The target is a bacterial toxin 50 domain-containing protein. Its site combines a patch of strand residues with several loops, and the binder modelled against it was a 119-residue nanobody.

Target sequence: MSKPRSNLYDYDKKEPREVRGFTTAVHYGKQIKHMPGKKGYDPSKSPVTLDIVEIQRLIDRKAGTGKWCKPNKEVIDFRQIIGFFKDDSGIFALPTTRATIHYSKTGCHLVPAAPKE

Starting nanobody: EVQLVESGGGVVQPGGSLRLSCAASGSSIRIILMYWYRQAAGIERELIATIVKDKSTHYVDSVKGRFTISRDNSENTMYLQMNSLRAEDTGLYYCAAEAARYRRYLYYWGQGTLVTVSS

Folding the sequences together gives this model.
Amino acid sequence: MSKPRSNLYDYDKKEPREVRGFTTAVHYGKQIKHMPGKKGYDPSKSPVTLDIVEIQRLIDRKAGTGKWCKPNKEVIDFRQIIGFFKDDSGIFALPTTRATIHYSKTGCHLVPAAPKE
Amino acid sequence: EVQLVESGGGVVQPGGSLRLSCAASGSSIRIILMYWYRQAAGIERELIATIVKDKSTHYVDSVKGRFTISRDNSENTMYLQMNSLRAEDTGLYYCAAEAARYRRYLYYWGQGTLVTVSS
């Protein structure tokens, strides 16, 4: 079955849209671990520097159009800065337009991915 | 230990400008990310601008084109130039920084500086 499509609506499905059987609704508790300033932010994680509304809008538009690296993980270039990728050294953070959508039964969240060179 | 001190807040009319400063002191040799937040009464603190060491920046939509974040690494100081101010920009403005030190990221807050936009 094809079908994650680049368009923002799937008129054959109820809201929220699903991709590969996963909801595209953002899981607030998982997402805030990546959001600086939120209670529960983990500085060891790469930060997403968008608010929840913008995160949900980007996922609504782009989910299903990326490259799947795991059955429940999809890498997408959102073509705008979504945050900063922290490397393993702990010395650098790089702006990135790329993120992995982590899907689960109870929602999804964005994790910054390394920018393409 | 890193300490952050904001300054430059005040009262301004709509359409006006302010420049906020955030000075970092202490052992700050590896500040990786610096942020500006704002908090209006009754609302959660909102991230509005981010800058990395090499001056790469990111802004939320509500301030794009009006606010400019910049950084002077030689003085460990970050700035927020705020132009075309609106009443909804009123709030307490905080800076924050992430410093990397051997396998750990440490996250530091300033105490805030008040910006009031009113006619």

All structures and changes in binding described here were computed, and none was measured. Numbering is sequential along each chain and follows no antibody scheme.

In the starting model, the nanobody's CDR1 and CDR2 covered target strand residues F84, A93 and P95. CDR3 and part of the framework met the target loop running from P36 to P43, and CDR3 also reached target K86. Each round tested a mutation on the working design, meaning the best design up to that point.

## Round 1: position 106

L to Y at position 106, in CDR3, left predicted binding about the same. Neither side chain made steady contact with the target, which probably explains the indifference. Binder H58 lost its packing against target T49 at no evident cost, and the starting sequence remained the working design.

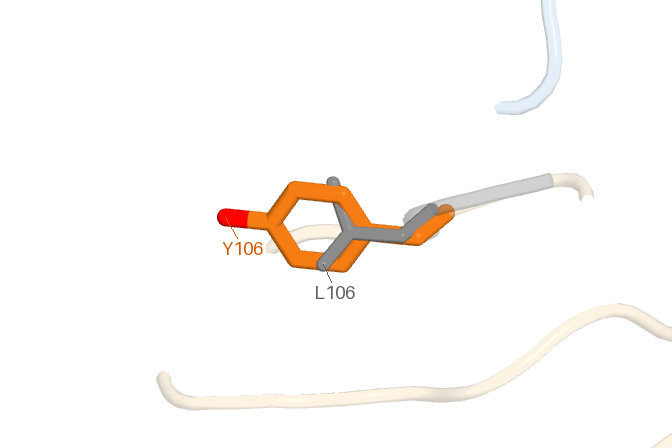
L to Y at position 106, with the old side chain gray and the new one orange; target residues, blue in other close-ups, are too distant to appear. In every panel, a dashed line is a polar contact in that particular model; the discussion ignores those that don't recur across predictions.

## Round 2: position 98

E to R at position 98, in CDR3, made predicted binding much weaker. The glutamate had rested against target Y41, hydrogen-bonded to it and formed a salt bridge with target K86. The arginine variant could not be placed reliably on the target. A longer, positive side chain beside a lysine is a plausible cause.

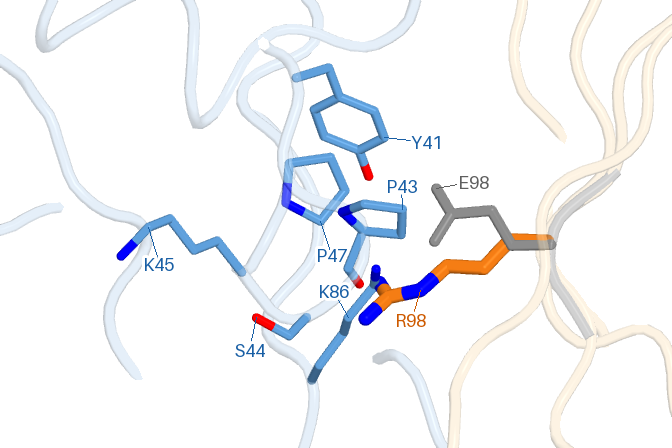
E to R at position 98, overlaid on the earlier pose, with target Y41, P43 and K86.

## Round 3: position 35

Predicted binding was much weaker after Y to V at position 35, in CDR1. The tyrosine had lain against target P36, and with valine no dependable binding arrangement emerged. Aromatic rings pair well with proline, and a small branched side chain probably could not replace that surface.

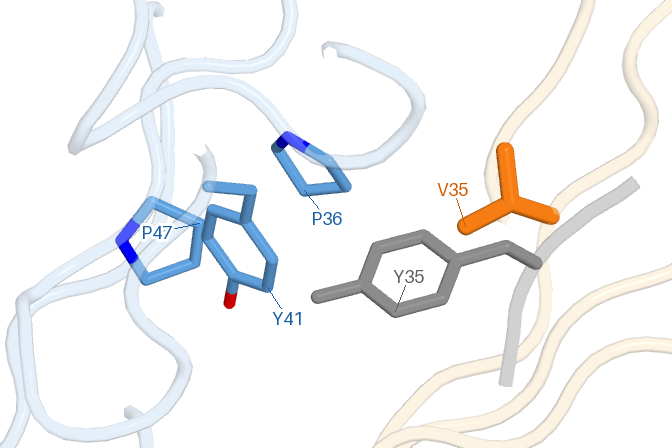
Y to V at position 35, with target P36, Y41 and P47.

## Round 4: position 98

E to V at position 98 also greatly weakened predicted binding. Valine can supply neither the hydrogen bond to target Y41 nor the salt bridge to target K86, and the nanobody's placement became uncertain. Since valine is neutral, charge repulsion alone seems insufficient to explain this position's sensitivity.

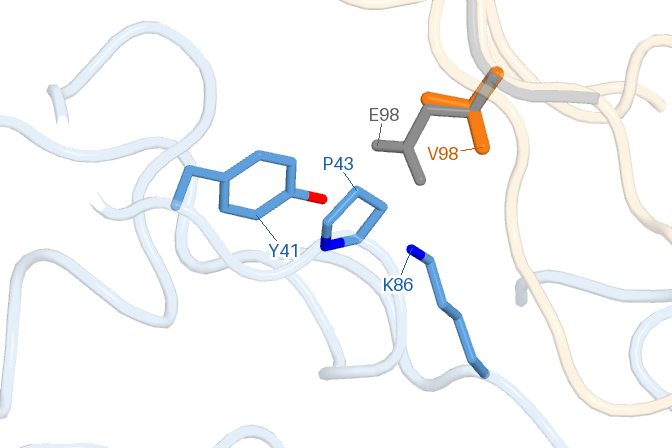
E to V at position 98, superimposed on the earlier pose beside target Y41, P43 and K86.

## Round 5: position 107

With Y to F at position 107, in CDR3, predicted binding became much stronger. The tyrosine had hydrogen-bonded to the backbone of target G37 and touched target Y41 and P43. Phenylalanine gave up that bond and settled against target P36, G37 and Y41, while binder V52 gained contact with target A93. This loop may suit a plain ring better than one whose hydroxyl must shed water to bind. The mutation entered the working design.

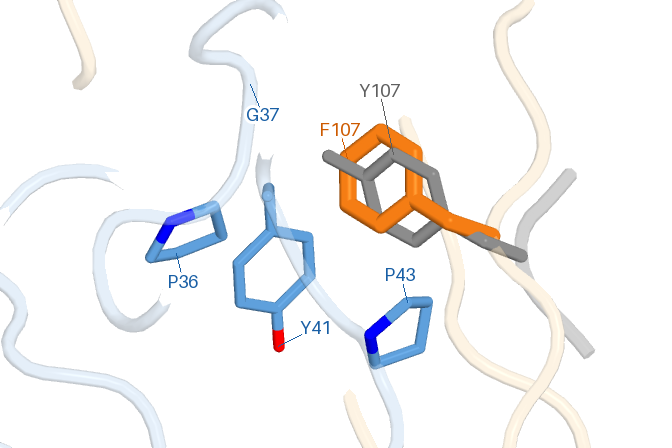
Y to F at position 107, with target P36, G37, Y41 and P43.

## Round 6: position 98

E to L at position 98 gave much weaker predicted binding, and no trustworthy model of the complex. Leucine is closer to glutamate in size than valine is, but it has no polar group for target Y41 or K86. Filling the space was apparently not enough.

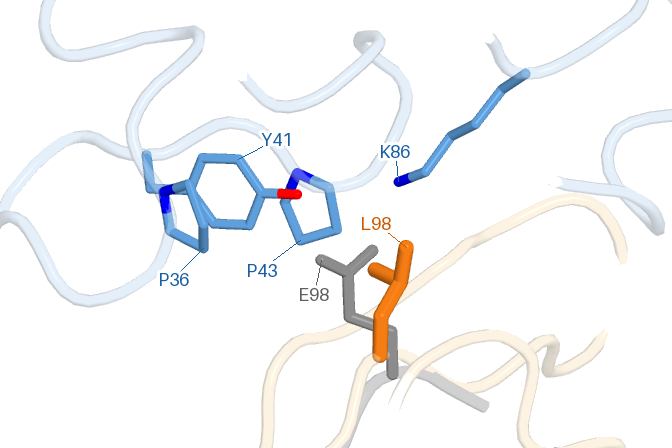
E to L at position 98, laid over the earlier pose with target P36, Y41, P43 and K86.

## Round 7: position 33

L to V at position 33, in CDR1, weakened predicted binding sharply. Leucine had touched target F84 and A93, whereas the shorter valine reached only F84. Binder V52 also lost target A93, and binder H58 lost its hydrogen bond to target T49. A new hydrogen bond from binder Y105 to the backbone of target D87 evidently did not compensate. Valine may have left the hydrophobic patch underfilled.

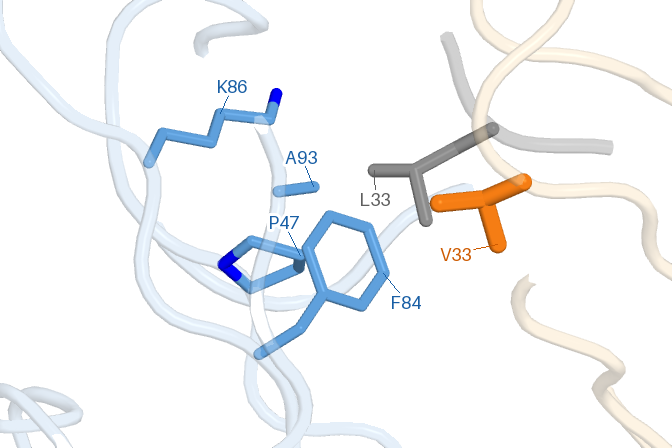
L to V at position 33, with target P47, F84, K86 and A93.

## Round 8: position 32

I to V at position 32, in CDR1, strengthened predicted binding. In the working design, isoleucine touched only target I91, although it had also reached target F92 and A93 in the starting model. Valine met I91, F92 and A93, while binder V52 lost contact with A93. The smaller side chain may have seated more easily along this stretch, and it was carried forward with binder F107.

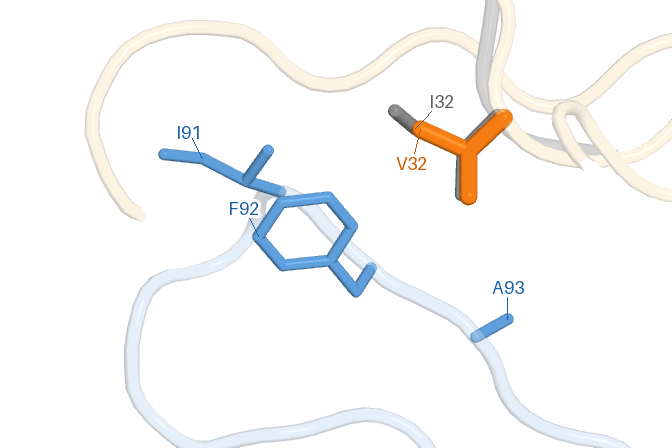
I to V at position 32, beside target I91, F92 and A93.

## Round 9: position 98

Predicted binding was essentially unchanged by E to D at position 98. Aspartate preserved the packing and hydrogen bond with target Y41 and the salt bridge with target K86, suggesting that the carboxylate mattered more than side-chain length. Other contacts were traded: binder L33 gained target P47, for example, while binder V32 lost target F92 and A93. The working design kept glutamate.

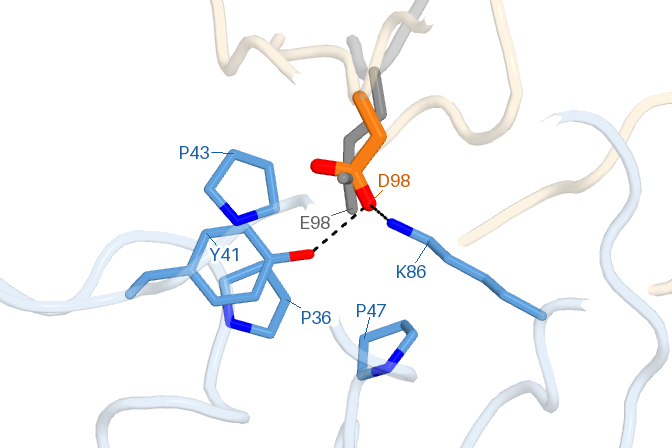
E to D at position 98, with target Y41, P47 and K86.

## Round 10: position 52

V to L at position 52, in CDR2, led to much weaker predicted binding. Leucine retained valine's contact with target F84 and added target L94. However, binder T50 and S56 parted from target T49 and P95, respectively, and binder H58 lost its hydrogen bond to T49. The extra bulk seems to have unsettled the rest of CDR2.

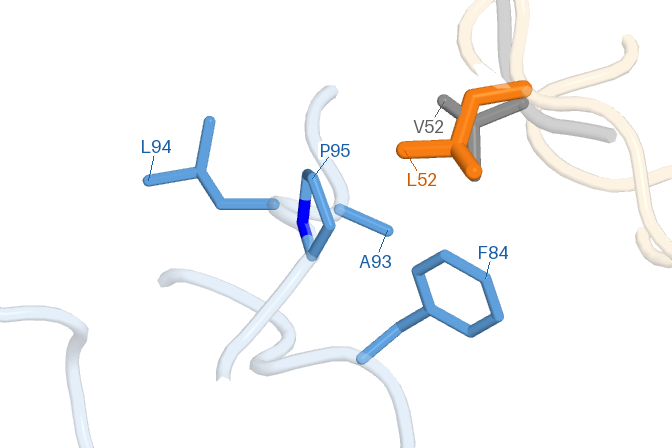
V to L at position 52, with target F84, A93, L94 and P95.

## Round 11: position 58

After H to F at position 58, in CDR2, predicted binding was weaker. Histidine had hydrogen-bonded to target T49 and the backbone of target I81, while touching both and target F84. Phenylalanine kept only the nonpolar contacts with T49 and I81, and binder T50 lost touch with T49. The histidine's ring nitrogens probably suited this partly polar spot.

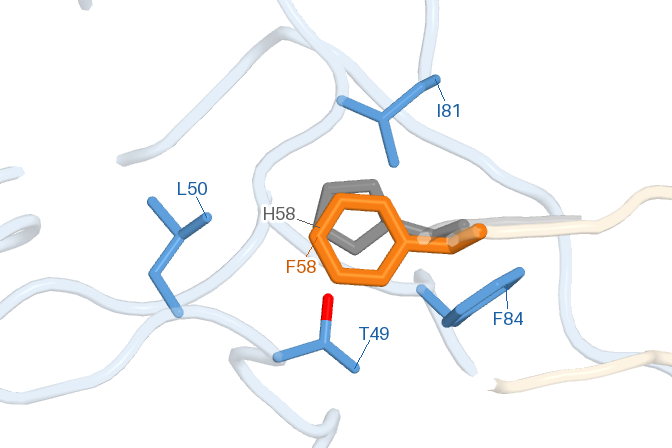
H to F at position 58, among target T49, L50, I81 and F84.

## Round 12: position 52

V to W at position 52 weakened predicted binding. Tryptophan extended beyond target F84 to A93, L94 and P95 and hydrogen-bonded to the A93 backbone, and further contacts appeared in CDR1 and CDR3. Yet binder V32 lost target I91 and F92, and binder T50 lost target T49. As with leucine, a larger residue here appeared to gain contacts at the expense of the existing fit.

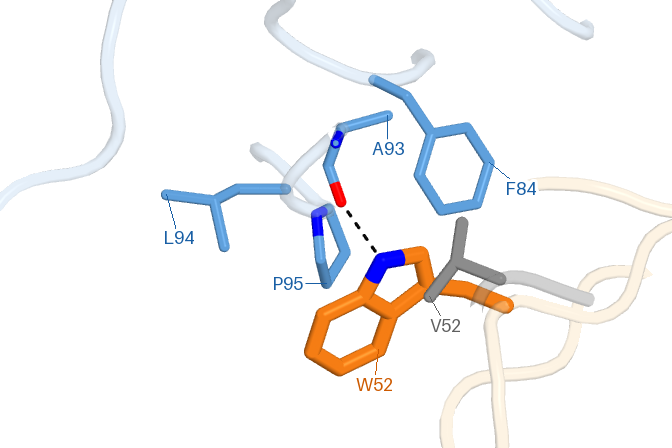
V to W at position 52, with target F84, A93, L94 and P95.

## Round 13: position 102

Y to K at position 102, in CDR3, made no appreciable difference to predicted binding. Neither residue engaged the target consistently, which is probably why such a large chemical change was tolerated. The tyrosine stayed.

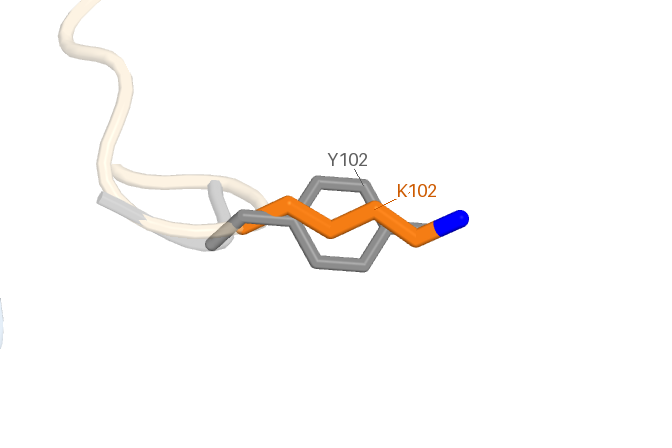
Y to K at position 102, with no target residue near enough to show.

## Round 14: position 98

E to L at position 98, now in the working design carrying V32, again made predicted binding much weaker. Glutamate's links to target Y41 and K86 were unavailable to leucine, and the complex could not be modelled with confidence. The change in CDR1 had apparently not eased the need for an acid here.

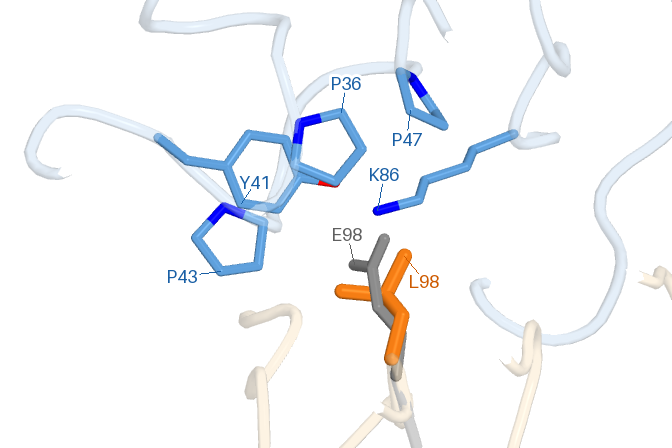
E to L at position 98, overlaid on the earlier pose with target Y41, P47 and K86.

## Round 15: position 35

Much weaker predicted binding followed Y to P at position 35. The aromatic ring that had met target P36 was gone, and the variant found no convincing position on the target. Proline also restricts the backbone and lacks an amide hydrogen, so it may have disturbed the nanobody's local structure.

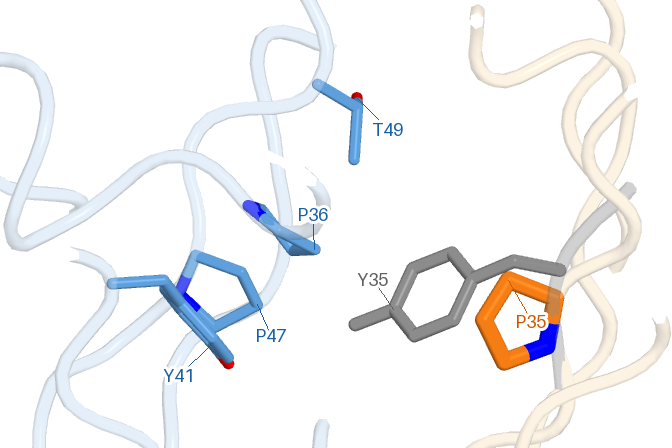
Y to P at position 35, with target P36, Y41, P47 and T49.

## Round 16: position 107

F to L at position 107 left predicted binding far weaker. Phenylalanine had spanned target P36, G37 and Y41, but leucine touched only Y41. Among other losses, binder Y37 no longer hydrogen-bonded to the backbone of target P36. Taken with round 5, this suggests that the loop favored a broad, flat ring without a hydroxyl.

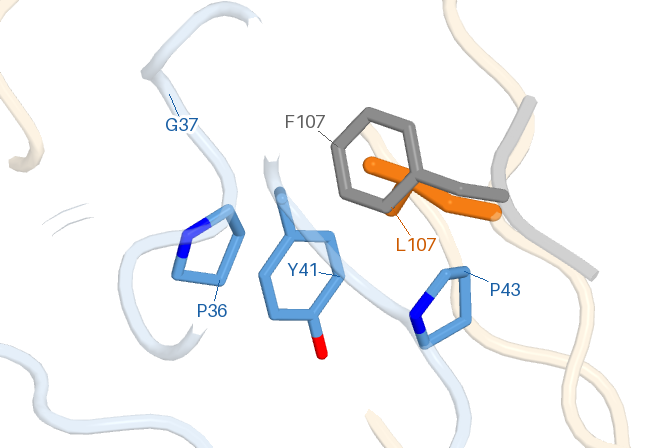
F to L at position 107, beside target P36, G37, Y41 and P43.

## Round 17: position 50

Predicted binding became far weaker with T to W at position 50, in CDR2. Tryptophan touched target T49 and F84, just as threonine had. Meanwhile, binder H58 lost its hydrogen bond to T49, and binder V32 and S56 lost target I91 and P95, respectively. The large ring probably crowded the interface without finding a new partner.

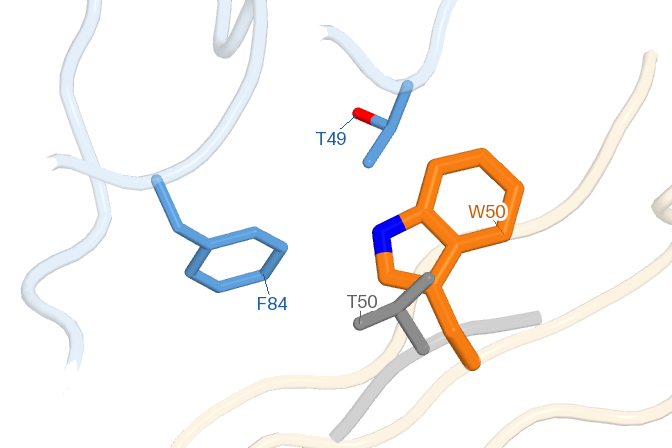
T to W at position 50, with target T49 and F84.

## Round 18: position 33

L to I at position 33 produced stronger predicted binding and joined the working design. Isoleucine kept leucine's contact with target A93 but lost target F84, and binder V32 lost A93, so the contacts do not explain the gain. Given the result with valine, one possibility is that branching near the backbone helped only when leucine's volume was preserved.

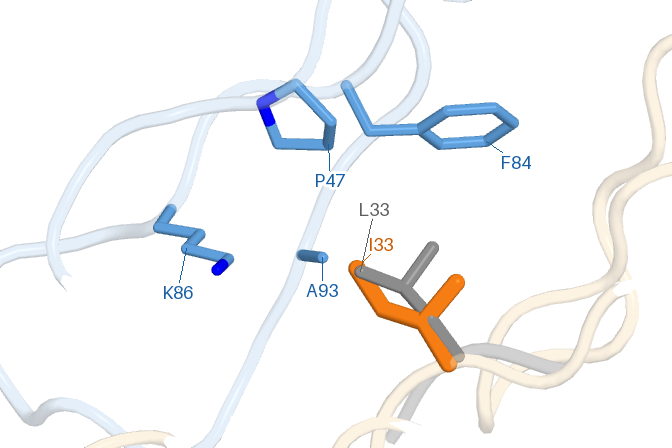
L to I at position 33, with target P47, F84, K86 and A93.

## Round 19: position 35

Y to I at position 35 made predicted binding much weaker. Isoleucine still touched target P36, but the nanobody shifted on the target. Binder I33 gained target F84 and binder Y105 bonded to the backbone of target A93, while binder V32 lost target I91 and F92 and binder H58 lost its hydrogen bond to target T49. The tyrosine may have helped set the orientation of the whole interface.

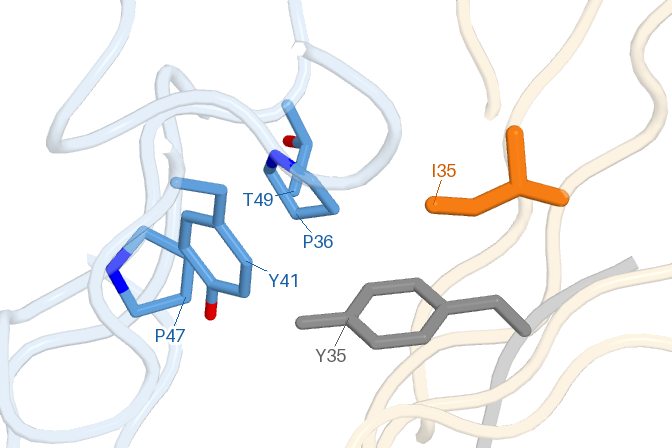
Y to I at position 35, with target P36, Y41, P47 and T49.

## The resulting design

The best design overall combined Y to F at position 107, I to V at position 32 and L to I at position 33. Its predicted binding was much stronger than that of the starting nanobody, and its interface was modelled with confidence.

Final nanobody: EVQLVESGGGVVQPGGSLRLSCAASGSSIRIVIMYWYRQAAGIERELIATIVKDKSTHYVDSVKGRFTISRDNSENTMYLQMNSLRAEDTGLYYCAAEAARYRRYLFYWGQGTLVTVSS

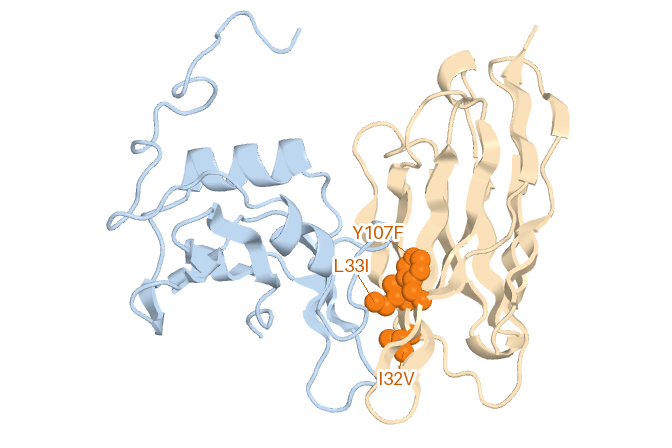
The whole final complex, with the target pale blue, the binder pale orange and the side chains that differ from the start shown as orange spheres.

## What the predictions favored

Against the target loop around P36 and Y41, the predictions favored tyrosine at binder position 35 and phenylalanine at 107. At binder position 98 they favored an acid, either glutamate or aspartate, able to engage target Y41 and K86.

Around target F84 and I91 to A93, they favored closely sized binder side chains: valine at 32, isoleucine at 33, threonine at 50 and valine at 52. Histidine at binder position 58 supplied hydrogen bonds to target T49 and I81. Binder Y37, E44, L47, S56, Y105 and W109 also contacted the target but were never varied, while the mutations at 102 and 106, which made no lasting contact, had little effect.

By these predictions, the binder changes to avoid were removing the acid at 98, giving up the aromatic ring at 35 or 107, shortening 33, removing the hydrogen-bonding groups at 58 and adding bulk at 50 or 52, even where the larger residue reached more of the target.